Mutating a minibinder against a bacterial protein

The target was a bacterial protein annotated as containing a putative pyridoxamine 5'-phosphate oxidase domain.

Target sequence: MKKLTKEEMDNLLTTVGDGVLAVADNDIPYCIPFGFVYIKEKVYLSLFPMGRKWDILKRNNKVCFNVFSWNKDHSEWASVIVEGVLEQVKEIKEIEMVVKANMEKVGLDPANYLEKRMAYYQKSMNNPNAVKIFRIEAANVDGRKMPTVIGQ

Starting binder, 65 residues: MDDFFFLLEELLDPKSAKKAKKLLEEAKDADDETREKIAEEIYEILVKDNVSSRIIFDVLNQILH

Computed backbone of the complex, before any changes:
């Protein structure tokens, strides 16, 4: 069992677009699959302010996020665990960066959609019912991989 | 809700997008049983318009959890 290098962790987090977000309320754990984007060494989540996850996160922003993958024949696997806190992104330039990445993830050209989308964020920045962008402020990042063949 | 729904408006035909927007607004204050029914209706809309399974997965999990 080997530790991932920073480059290998960056590659995993860049190429795998979904993970599992763990939250806790009064020592009761809860976890949810979450789409994410990884930009400038930070994990970003777009979150609907509804459901049990939101009720928990309003009271406790400490999180654990796990991203893992297998290759097709299961001869290689990798896992990254990010521990930290969720902080809401409020800076317009940072929001724009995340919006662009999410558009590209779903196959939309930002040139056609970005301006209208950013106008929405500027109007709704203080709206408690709007979708919120969070980043994970990491306290700990741990990556592991299983080598599948001797000498690789 | 409008943020995620705006992304769907770019992926769906206008009639489907209008219906999905109404359903998402209803989901905010719905009980669990109603939210499950809403998720099923949104799933059918997204599948009909050939939205990718990755997007469908994200939408439904955020409504249900």
């Amino acid at each position: 069992m080997k530790k991932l290098t920073k480059e290998e962790m960056d590659n995993l987090l860049t190429t795998v677009g979904d993970g599992v977000l763990a939250v806790a309320d009064n020592d009761i754990p809860y976890c949810i699959p979450f789409g994410f984007v990884y930009i400038k060494e930070k994990v970003y989540l777009s979150l609907f302010p509804m459901g049990r996850k939101w009720d928990i996160l309003k009271r406790n922003n400490k999180v654990c996020f796990n991203v893992f993958s297998w290759n097709k024949d299961h001869s290689e696997w990798a896992s990254v665990i990010v521990e930290g806190v969720l902080e809401q992104v409020k800076e317009i330039k940072e929001i724009e960066m995340v919006v662009k990445a999410n558009m590209e993830k779903v196959g939309l050209d930002p040139a056609n959609y970005l301006e209208k989308r950013m106008a929405y964020y500027q109007k709704s920045m203080n709206n408690p019912n709007a979708v919120k962008i969070f980043r994970i402020e990491a306290a700990n990042v741990d990556g592991r991989k299983m080598p599948t063949v001797i000498g690789q | 809700m409008d943020d995620f729904f705006f992304l769907l408006e770019e992926l769906l035909d206008p009639k489907s997008a209008k219906k999905a927007k109404k359903l998402l607004e209803e989901a905010k204050d719905a009980d669990d049983e109603t939210r499950e029914k809403i998720a099923e209706e949104i799933y059918e809309i997204l599948v009909k318009d050939n939205v990718s399974s990755r997007i469908i997965f994200d939408v439904l999990n955020q409504i249900l959890h």

The target's site combined strand residues (Asp18, Tyr30, Ile32 to Gly35, Ser46, Leu47), loops bearing Phe48, Met50 and Asn129, and helical residues including Lys53, Val106 and Arg117. The binder met it mainly through its N-terminal loop, third helix and C-terminus. All complexes were modeled, and all binding outcomes were predicted from them rather than measured. Each candidate was a mutated binder, compared with its parent, the best design so far.

The first candidate changed aspartate 58 to asparagine, glutamine 62 to asparagine and histidine 65 to tyrosine. Predicted affinity rose, making it the parent. In the third helix, Asn58 removed a negative charge near target Asp18 and hydrogen-bonded to the target's Gly35 backbone. Asn62 kept glutamine's contacts, while terminal Tyr65 replaced a hydrogen bond to target Tyr30 with packing. Relieved repulsion plausibly helped, though no mutation was isolated.

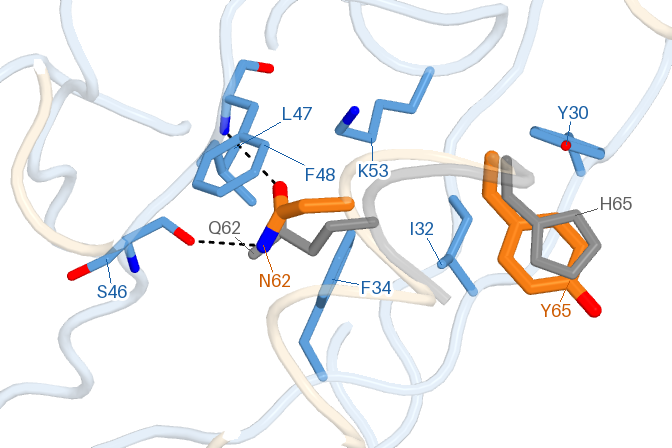
Glutamine 62 to asparagine and histidine 65 to tyrosine, with old side chains gray, new ones orange, and target residues including Tyr30 and Phe48 blue. The close-ups each come from a single predicted structure, whose polar contacts are dashed; the description keeps to bonds found in a majority of the models.

Changing aspartate 3 to valine, leucine 7 to glycine and leucine 24 to valine left predicted affinity about level, and the parent stayed. Positions 3 and 24 only grazed the target, and Leu7's packing against target Arg117 seemed dispensable.

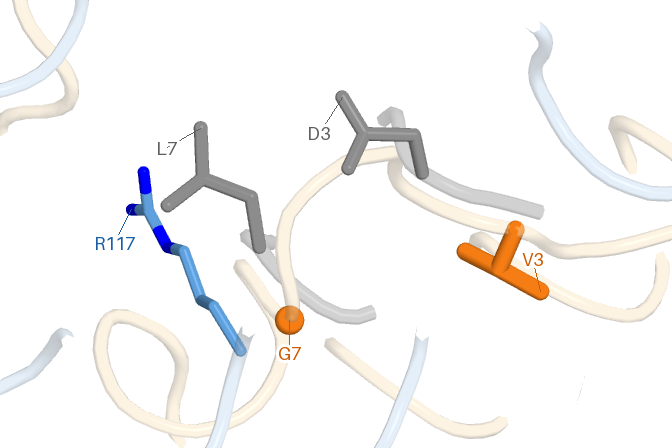
Aspartate 3 to valine and leucine 7 to glycine near target Arg117, with the old binder overlaid on the new pose.

Aspartate 3 to alanine, phenylalanine 6 to lysine and glutamate 10 to phenylalanine gave a poorer predicted binder. Ala3 reached target Tyr120, but the binder's loop lost Phe6's packing and Glu10's salt bridge with target Lys116, which may have outweighed that gain.

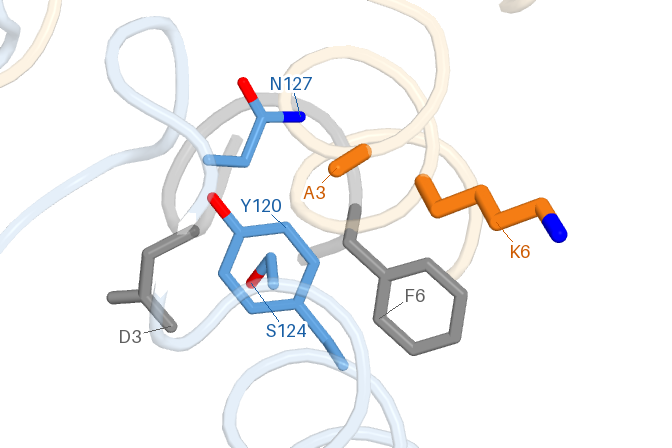
Aspartate 3 to alanine and phenylalanine 6 to lysine, overlaid on the new pose near target Tyr120.

With aspartate 3 to glycine, alanine 27 to glutamate and isoleucine 55 to threonine, predicted affinity fell sharply. Gly3 gained backbone hydrogen bonds, but the smaller, polar Thr55 scarcely reached target Val106, suggesting that isoleucine's hydrophobic packing there mattered.

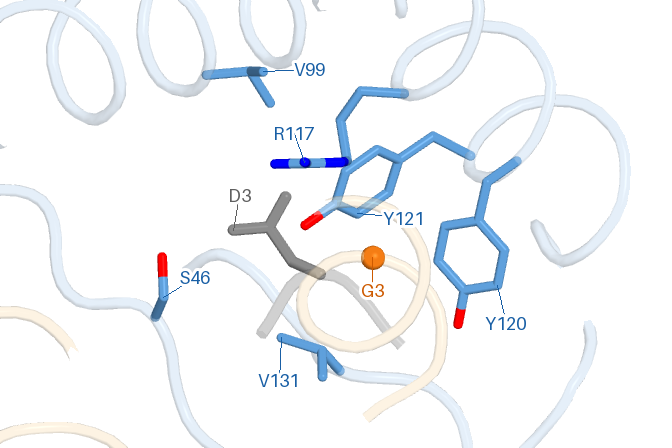
Aspartate 3 to glycine near target Arg117 and Tyr120.

A candidate combining alanine 27 to valine, valine 59 to glycine and tyrosine 65 to asparagine was far inferior by the score. Val27 met target Met50, but packing by Val59 on target Phe48 and by Tyr65 on target Tyr30 disappeared, and the binder shifted. Glycine may also have loosened the third helix.

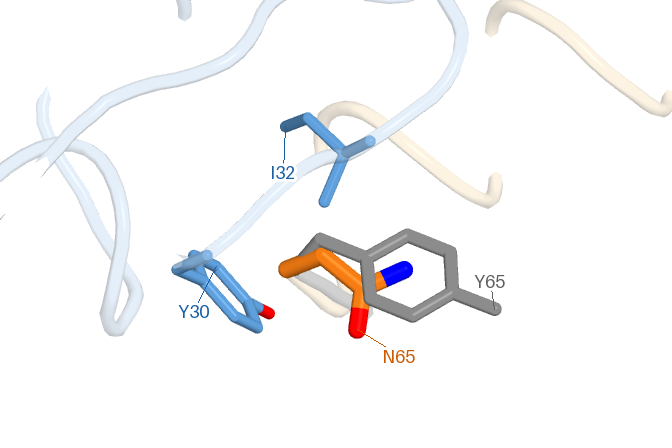
Tyrosine 65 to asparagine beside target Tyr30 and Ile32.

Asparagine 58 to lysine, alone, greatly decreased predicted affinity. The hydrogen bond to the target's Gly35 backbone vanished. Although target Asp18 lay nearby, this position apparently suited a short neutral amide more than a long, positive side chain.

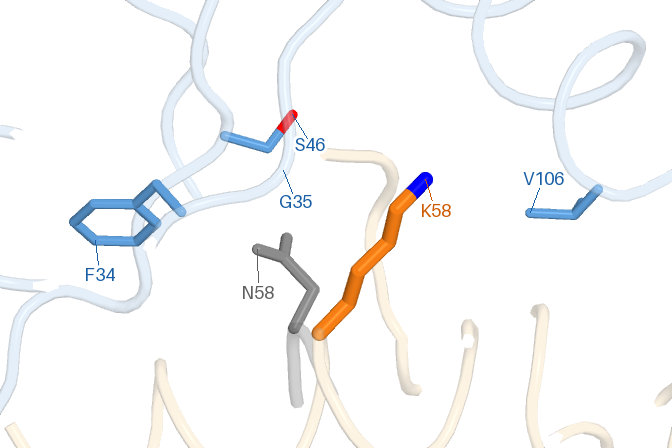
Asparagine 58 to lysine beside target Phe34 and Gly35.

Arginine 54 to phenylalanine, phenylalanine 57 to tyrosine and valine 59 to methionine made a poorer predicted binder. Phe54 added packing, Tyr57 added hydrogen bonds, and Met59 still touched target Phe48. Those contacts perhaps could not repay the loss of Arg54's salt bridge to target Asp18.

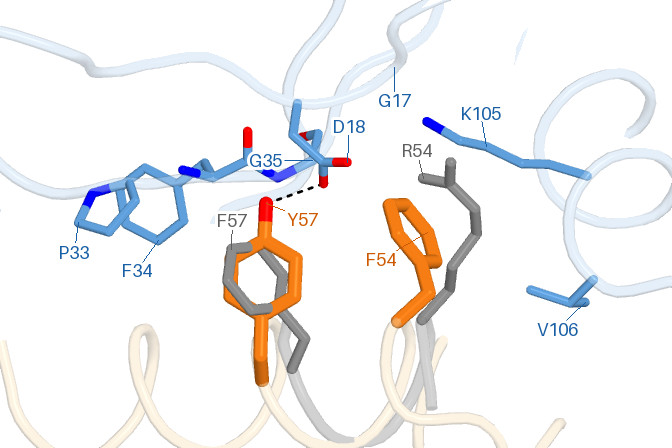
Arginine 54 to phenylalanine and phenylalanine 57 to tyrosine near target Asp18, Phe34 and Lys105.

After methionine 1 to leucine, asparagine 62 to glutamate and tyrosine 65 to lysine, predicted affinity fell steeply. In the parent, Asn62 had hydrogen-bonded to the target's backbone and Tyr65 had rested against target Tyr30 and Ile32. The candidate could not be placed reliably, so its contacts offered no explanation.

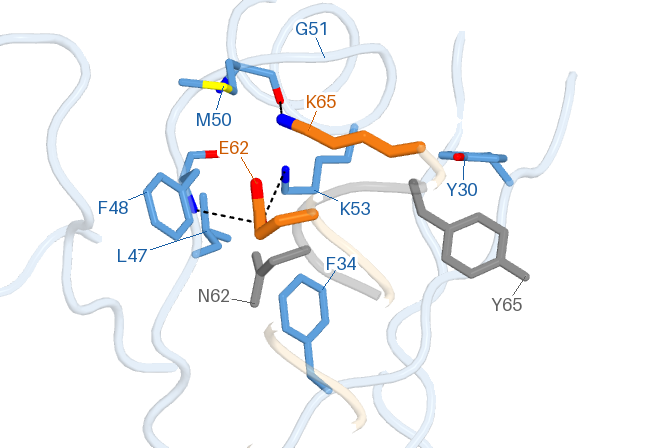
Asparagine 62 to glutamate and tyrosine 65 to lysine, with target Tyr30, Phe48 and Lys53.

Asparagine 62 to phenylalanine was far inferior by the score on its own, and its placement was also uncertain. Asn62 had nestled among target Phe34, Leu47 and Phe48, bonding to the backbone of target Ser46 and Phe48. A phenyl ring cannot make those hydrogen bonds and was probably too bulky.

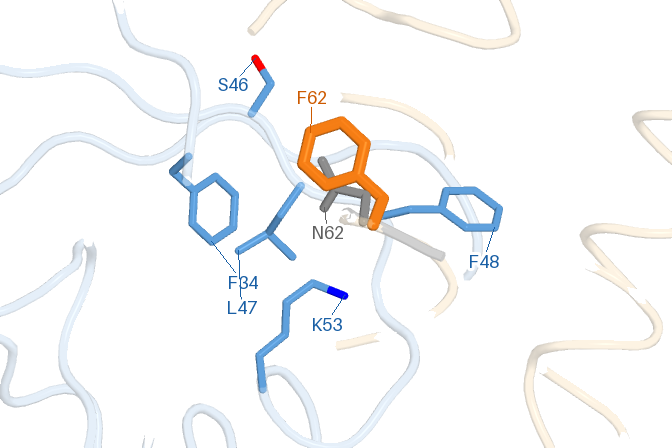
Asparagine 62 to phenylalanine, with target Phe34, Ser46 and Phe48.

With phenylalanine 6 to leucine, glutamate 10 to valine and serine 52 to alanine, predicted affinity decreased. The binder shifted, and Leu6 settled against target Met103, Val106 and Leu108. Both loop positions, 6 and 10, left target Lys116, and the lost salt bridge may have contributed.

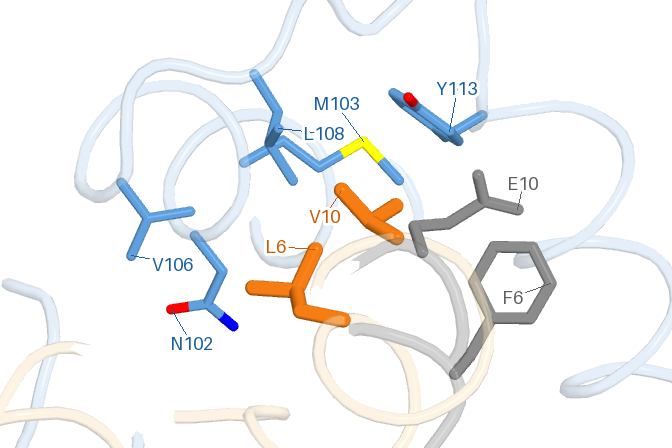
Phenylalanine 6 to leucine and glutamate 10 to valine near target Met103, Leu108 and Tyr113, with the old binder overlaid on the new pose.

Mutating aspartate 3 to glutamate, alanine 27 to lysine and asparagine 61 to threonine produced a much poorer predicted binder. Glu3 gained packing, but Thr61 lost asparagine's hydrogen bond to the target's Pro33 backbone and its contact with target Phe34, a plausible source of the decline.

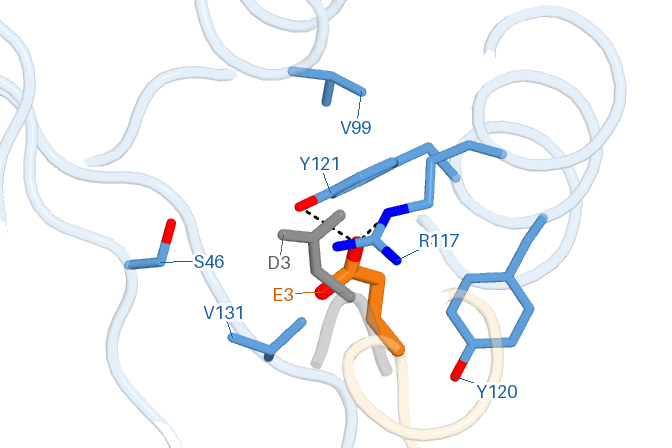
Aspartate 3 to glutamate near target Arg117, Tyr121 and Val131.

When asparagine 62 to glutamate was tried alone, predicted affinity fell a long way. Glu62 formed a salt bridge with target Lys53 but gave up asparagine's packing and its hydrogen bond to the target's Ser46 backbone, and the binder moved. Since the similarly sized glutamine had made those contacts, the likely problem was the charge or the missing amide donor.

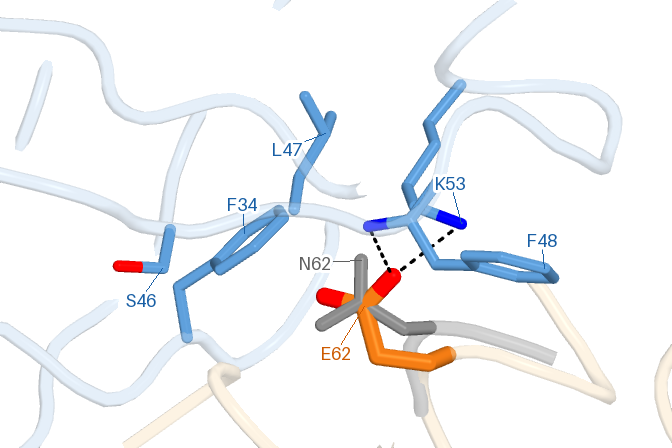
Asparagine 62 to glutamate among target Ser46, Phe48 and Lys53.

Isoleucine 63 to tryptophan was greatly inferior by the score. From the third helix, isoleucine had pressed against target Phe48 and Met50, whereas tryptophan only brushed them. Its large ring probably could not fit the same space.

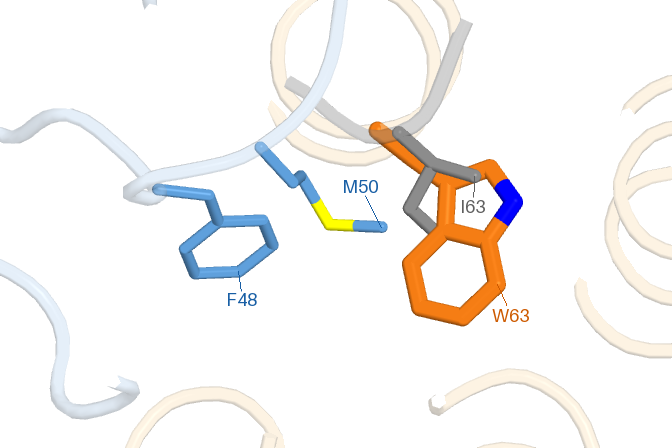
Isoleucine 63 to tryptophan beside target Phe48 and Met50.

Lysine 28 to leucine gave a better predicted binder, which became the parent. This first-helix position lost a hydrogen bond to target Asn129 but still lay against it, and both Leu28 and neighboring Ala27 now contacted target Met50. A hydrophobic side chain seemed better suited to that methionine.

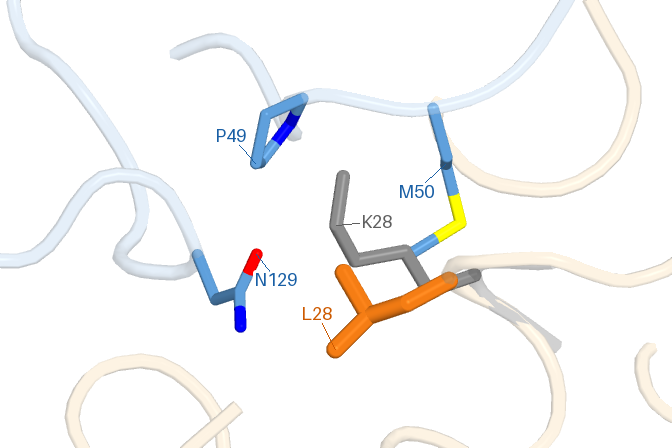
Lysine 28 to leucine beside target Pro49, Met50 and Asn129.

Alanine 27 to lysine, arginine 54 to glutamate and valine 59 to proline sharply decreased predicted affinity. Lys27 lost touch with target Met50, and Glu54 could not pair with the likewise negative target Asp18. Pro59 still met target Phe48 but may have distorted its helix. Any of the three could have contributed.

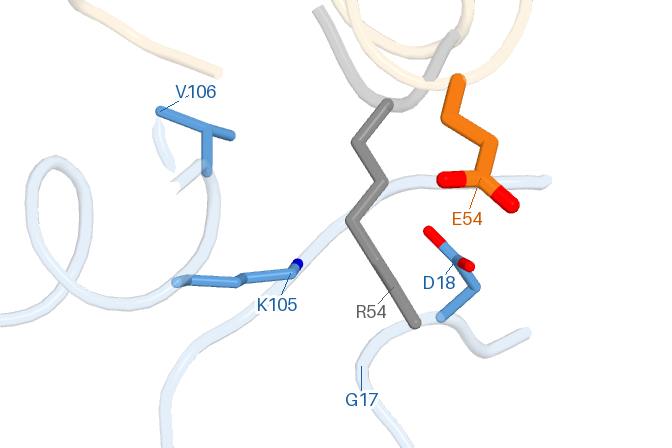
Arginine 54 to glutamate near target Asp18 and Lys105.

The candidate carrying phenylalanine 4 to alanine, leucine 7 to glycine and valine 59 to threonine was superior by the score and became the parent. Phe4 had lacked a steady contact, whereas Ala4 lay against target Asn129 and Ala130. Gly7 traded packing on target Arg117 for a backbone hydrogen bond, and the binder's Phe5 reached target Arg117 and Tyr120. Thr59, branched like valine, kept its contact with target Phe48. Smaller residues may have let the loop settle differently, though no single mutation could be credited.

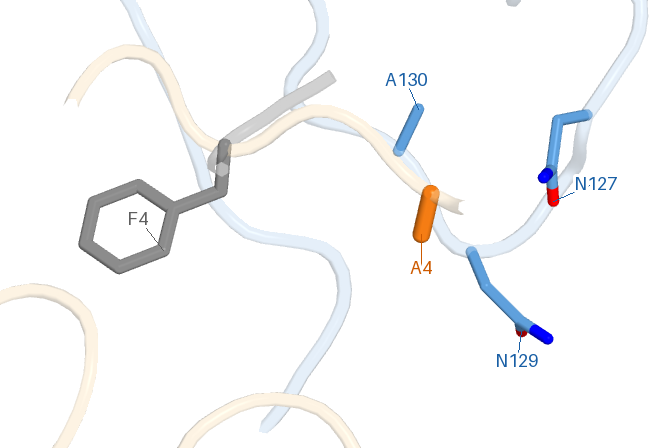
Phenylalanine 4 to alanine near target Asn129 and Ala130, with the old binder overlaid on the new pose.

Following glutamate 10 to tyrosine, leucine 11 to tryptophan and aspartate 13 to lysine, predicted affinity fell. Tyr10 hydrogen-bonded to the target's Lys116 backbone and Trp11 met target Leu108, while position 13 still made no steady contact. The likelier costs were Glu10's salt bridge, which in this parent went to target Arg117, and Phe5's packing against target Arg117 and Tyr120.

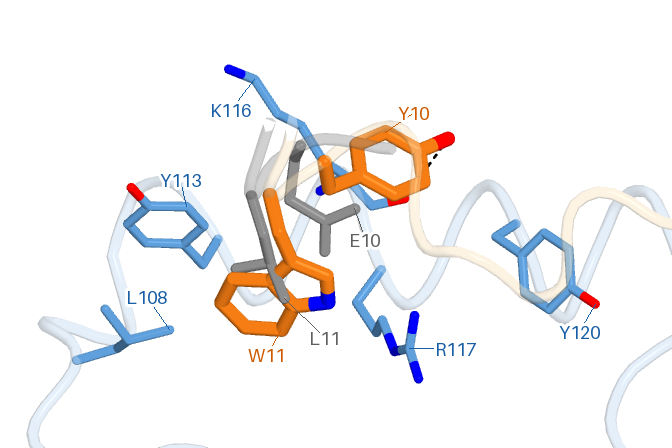
Glutamate 10 to tyrosine and leucine 11 to tryptophan near target Leu108, Lys116 and Arg117.

Glutamate 10 to tyrosine, arginine 35 to lysine and serine 52 to histidine yielded a poorer predicted binder. His52 gained contact with target Val106, and position 35, in the second helix, remained peripheral. Glu10's salt bridge and some packing by Ala4 and Phe5 disappeared, again pointing toward the loop.

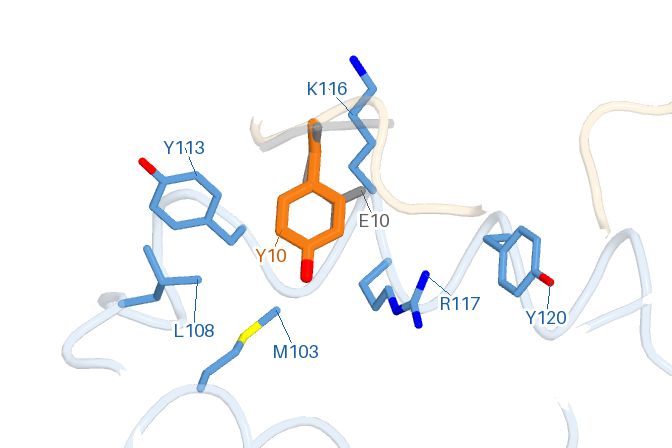
Glutamate 10 to tyrosine near target Tyr113, Lys116 and Arg117.

Glutamate 10 to tyrosine, by itself, was inferior by the score. The ring touched target Met103, Tyr113, Lys116 and Arg117, but the salt bridge went, along with contacts from the binder's Asp3, Ala4 and Phe5. Every candidate replacing Glu10 had fared worse, suggesting that its charge helped position the loop.

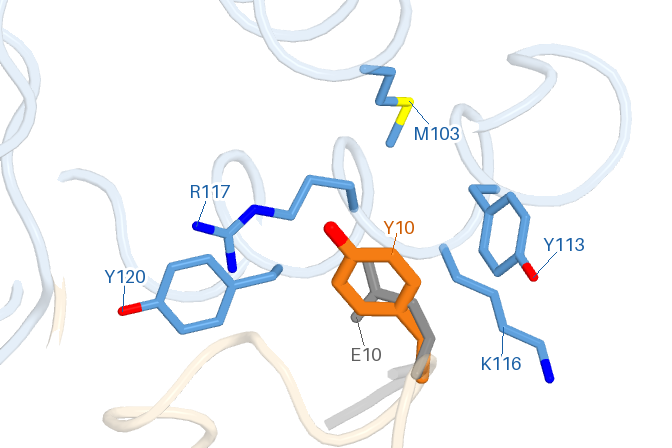
Glutamate 10 to tyrosine beside target Met103, Tyr113 and Arg117.

The best design came from the sixteenth candidate and was a far better predicted binder than the start. It carried Ala4, Gly7, Leu28, Asn58, Thr59, Asn62 and Tyr65, and its interface was modeled with confidence.

Final binder: MDDAFFGLEELLDPKSAKKAKKLLEEALDADDETREKIAEEIYEILVKDNVSSRIIFNTLNNILY

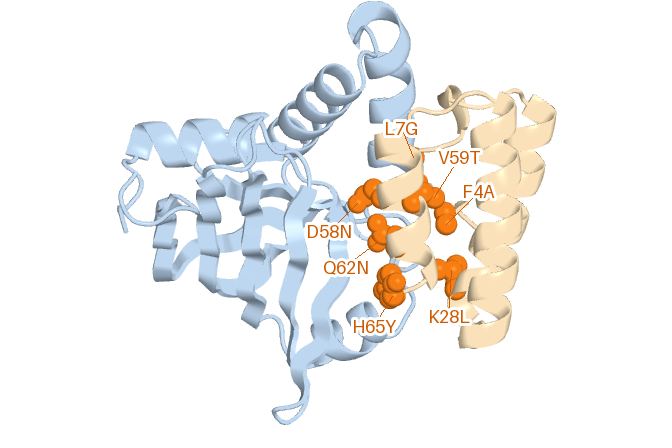
The final complex, with the target pale blue, the binder pale orange, and side chains differing from the start as orange spheres.

The predictions favored a third helix that offered neutral amides to the target's backbone. Single mutations supported Asn58 and Asn62 in that role, along with Ile63 against target Phe48 and Met50, Leu28 against target Met50, and an acidic Glu10 near target Arg117. Combined mutations gave weaker support to Asn61 at the target's Pro33 backbone, Arg54 opposite target Asp18, Ile55 against target Val106, valine or threonine at 59, Tyr65 against target Tyr30, and small residues at loop positions 4 and 7.

They disfavored charged side chains at 58 and 62, bulky rings at 62 and 63, and probably glycine or proline at 59. Candidates that traded the salt bridges at 10 or 54 for extra packing were consistently poorer predicted binders.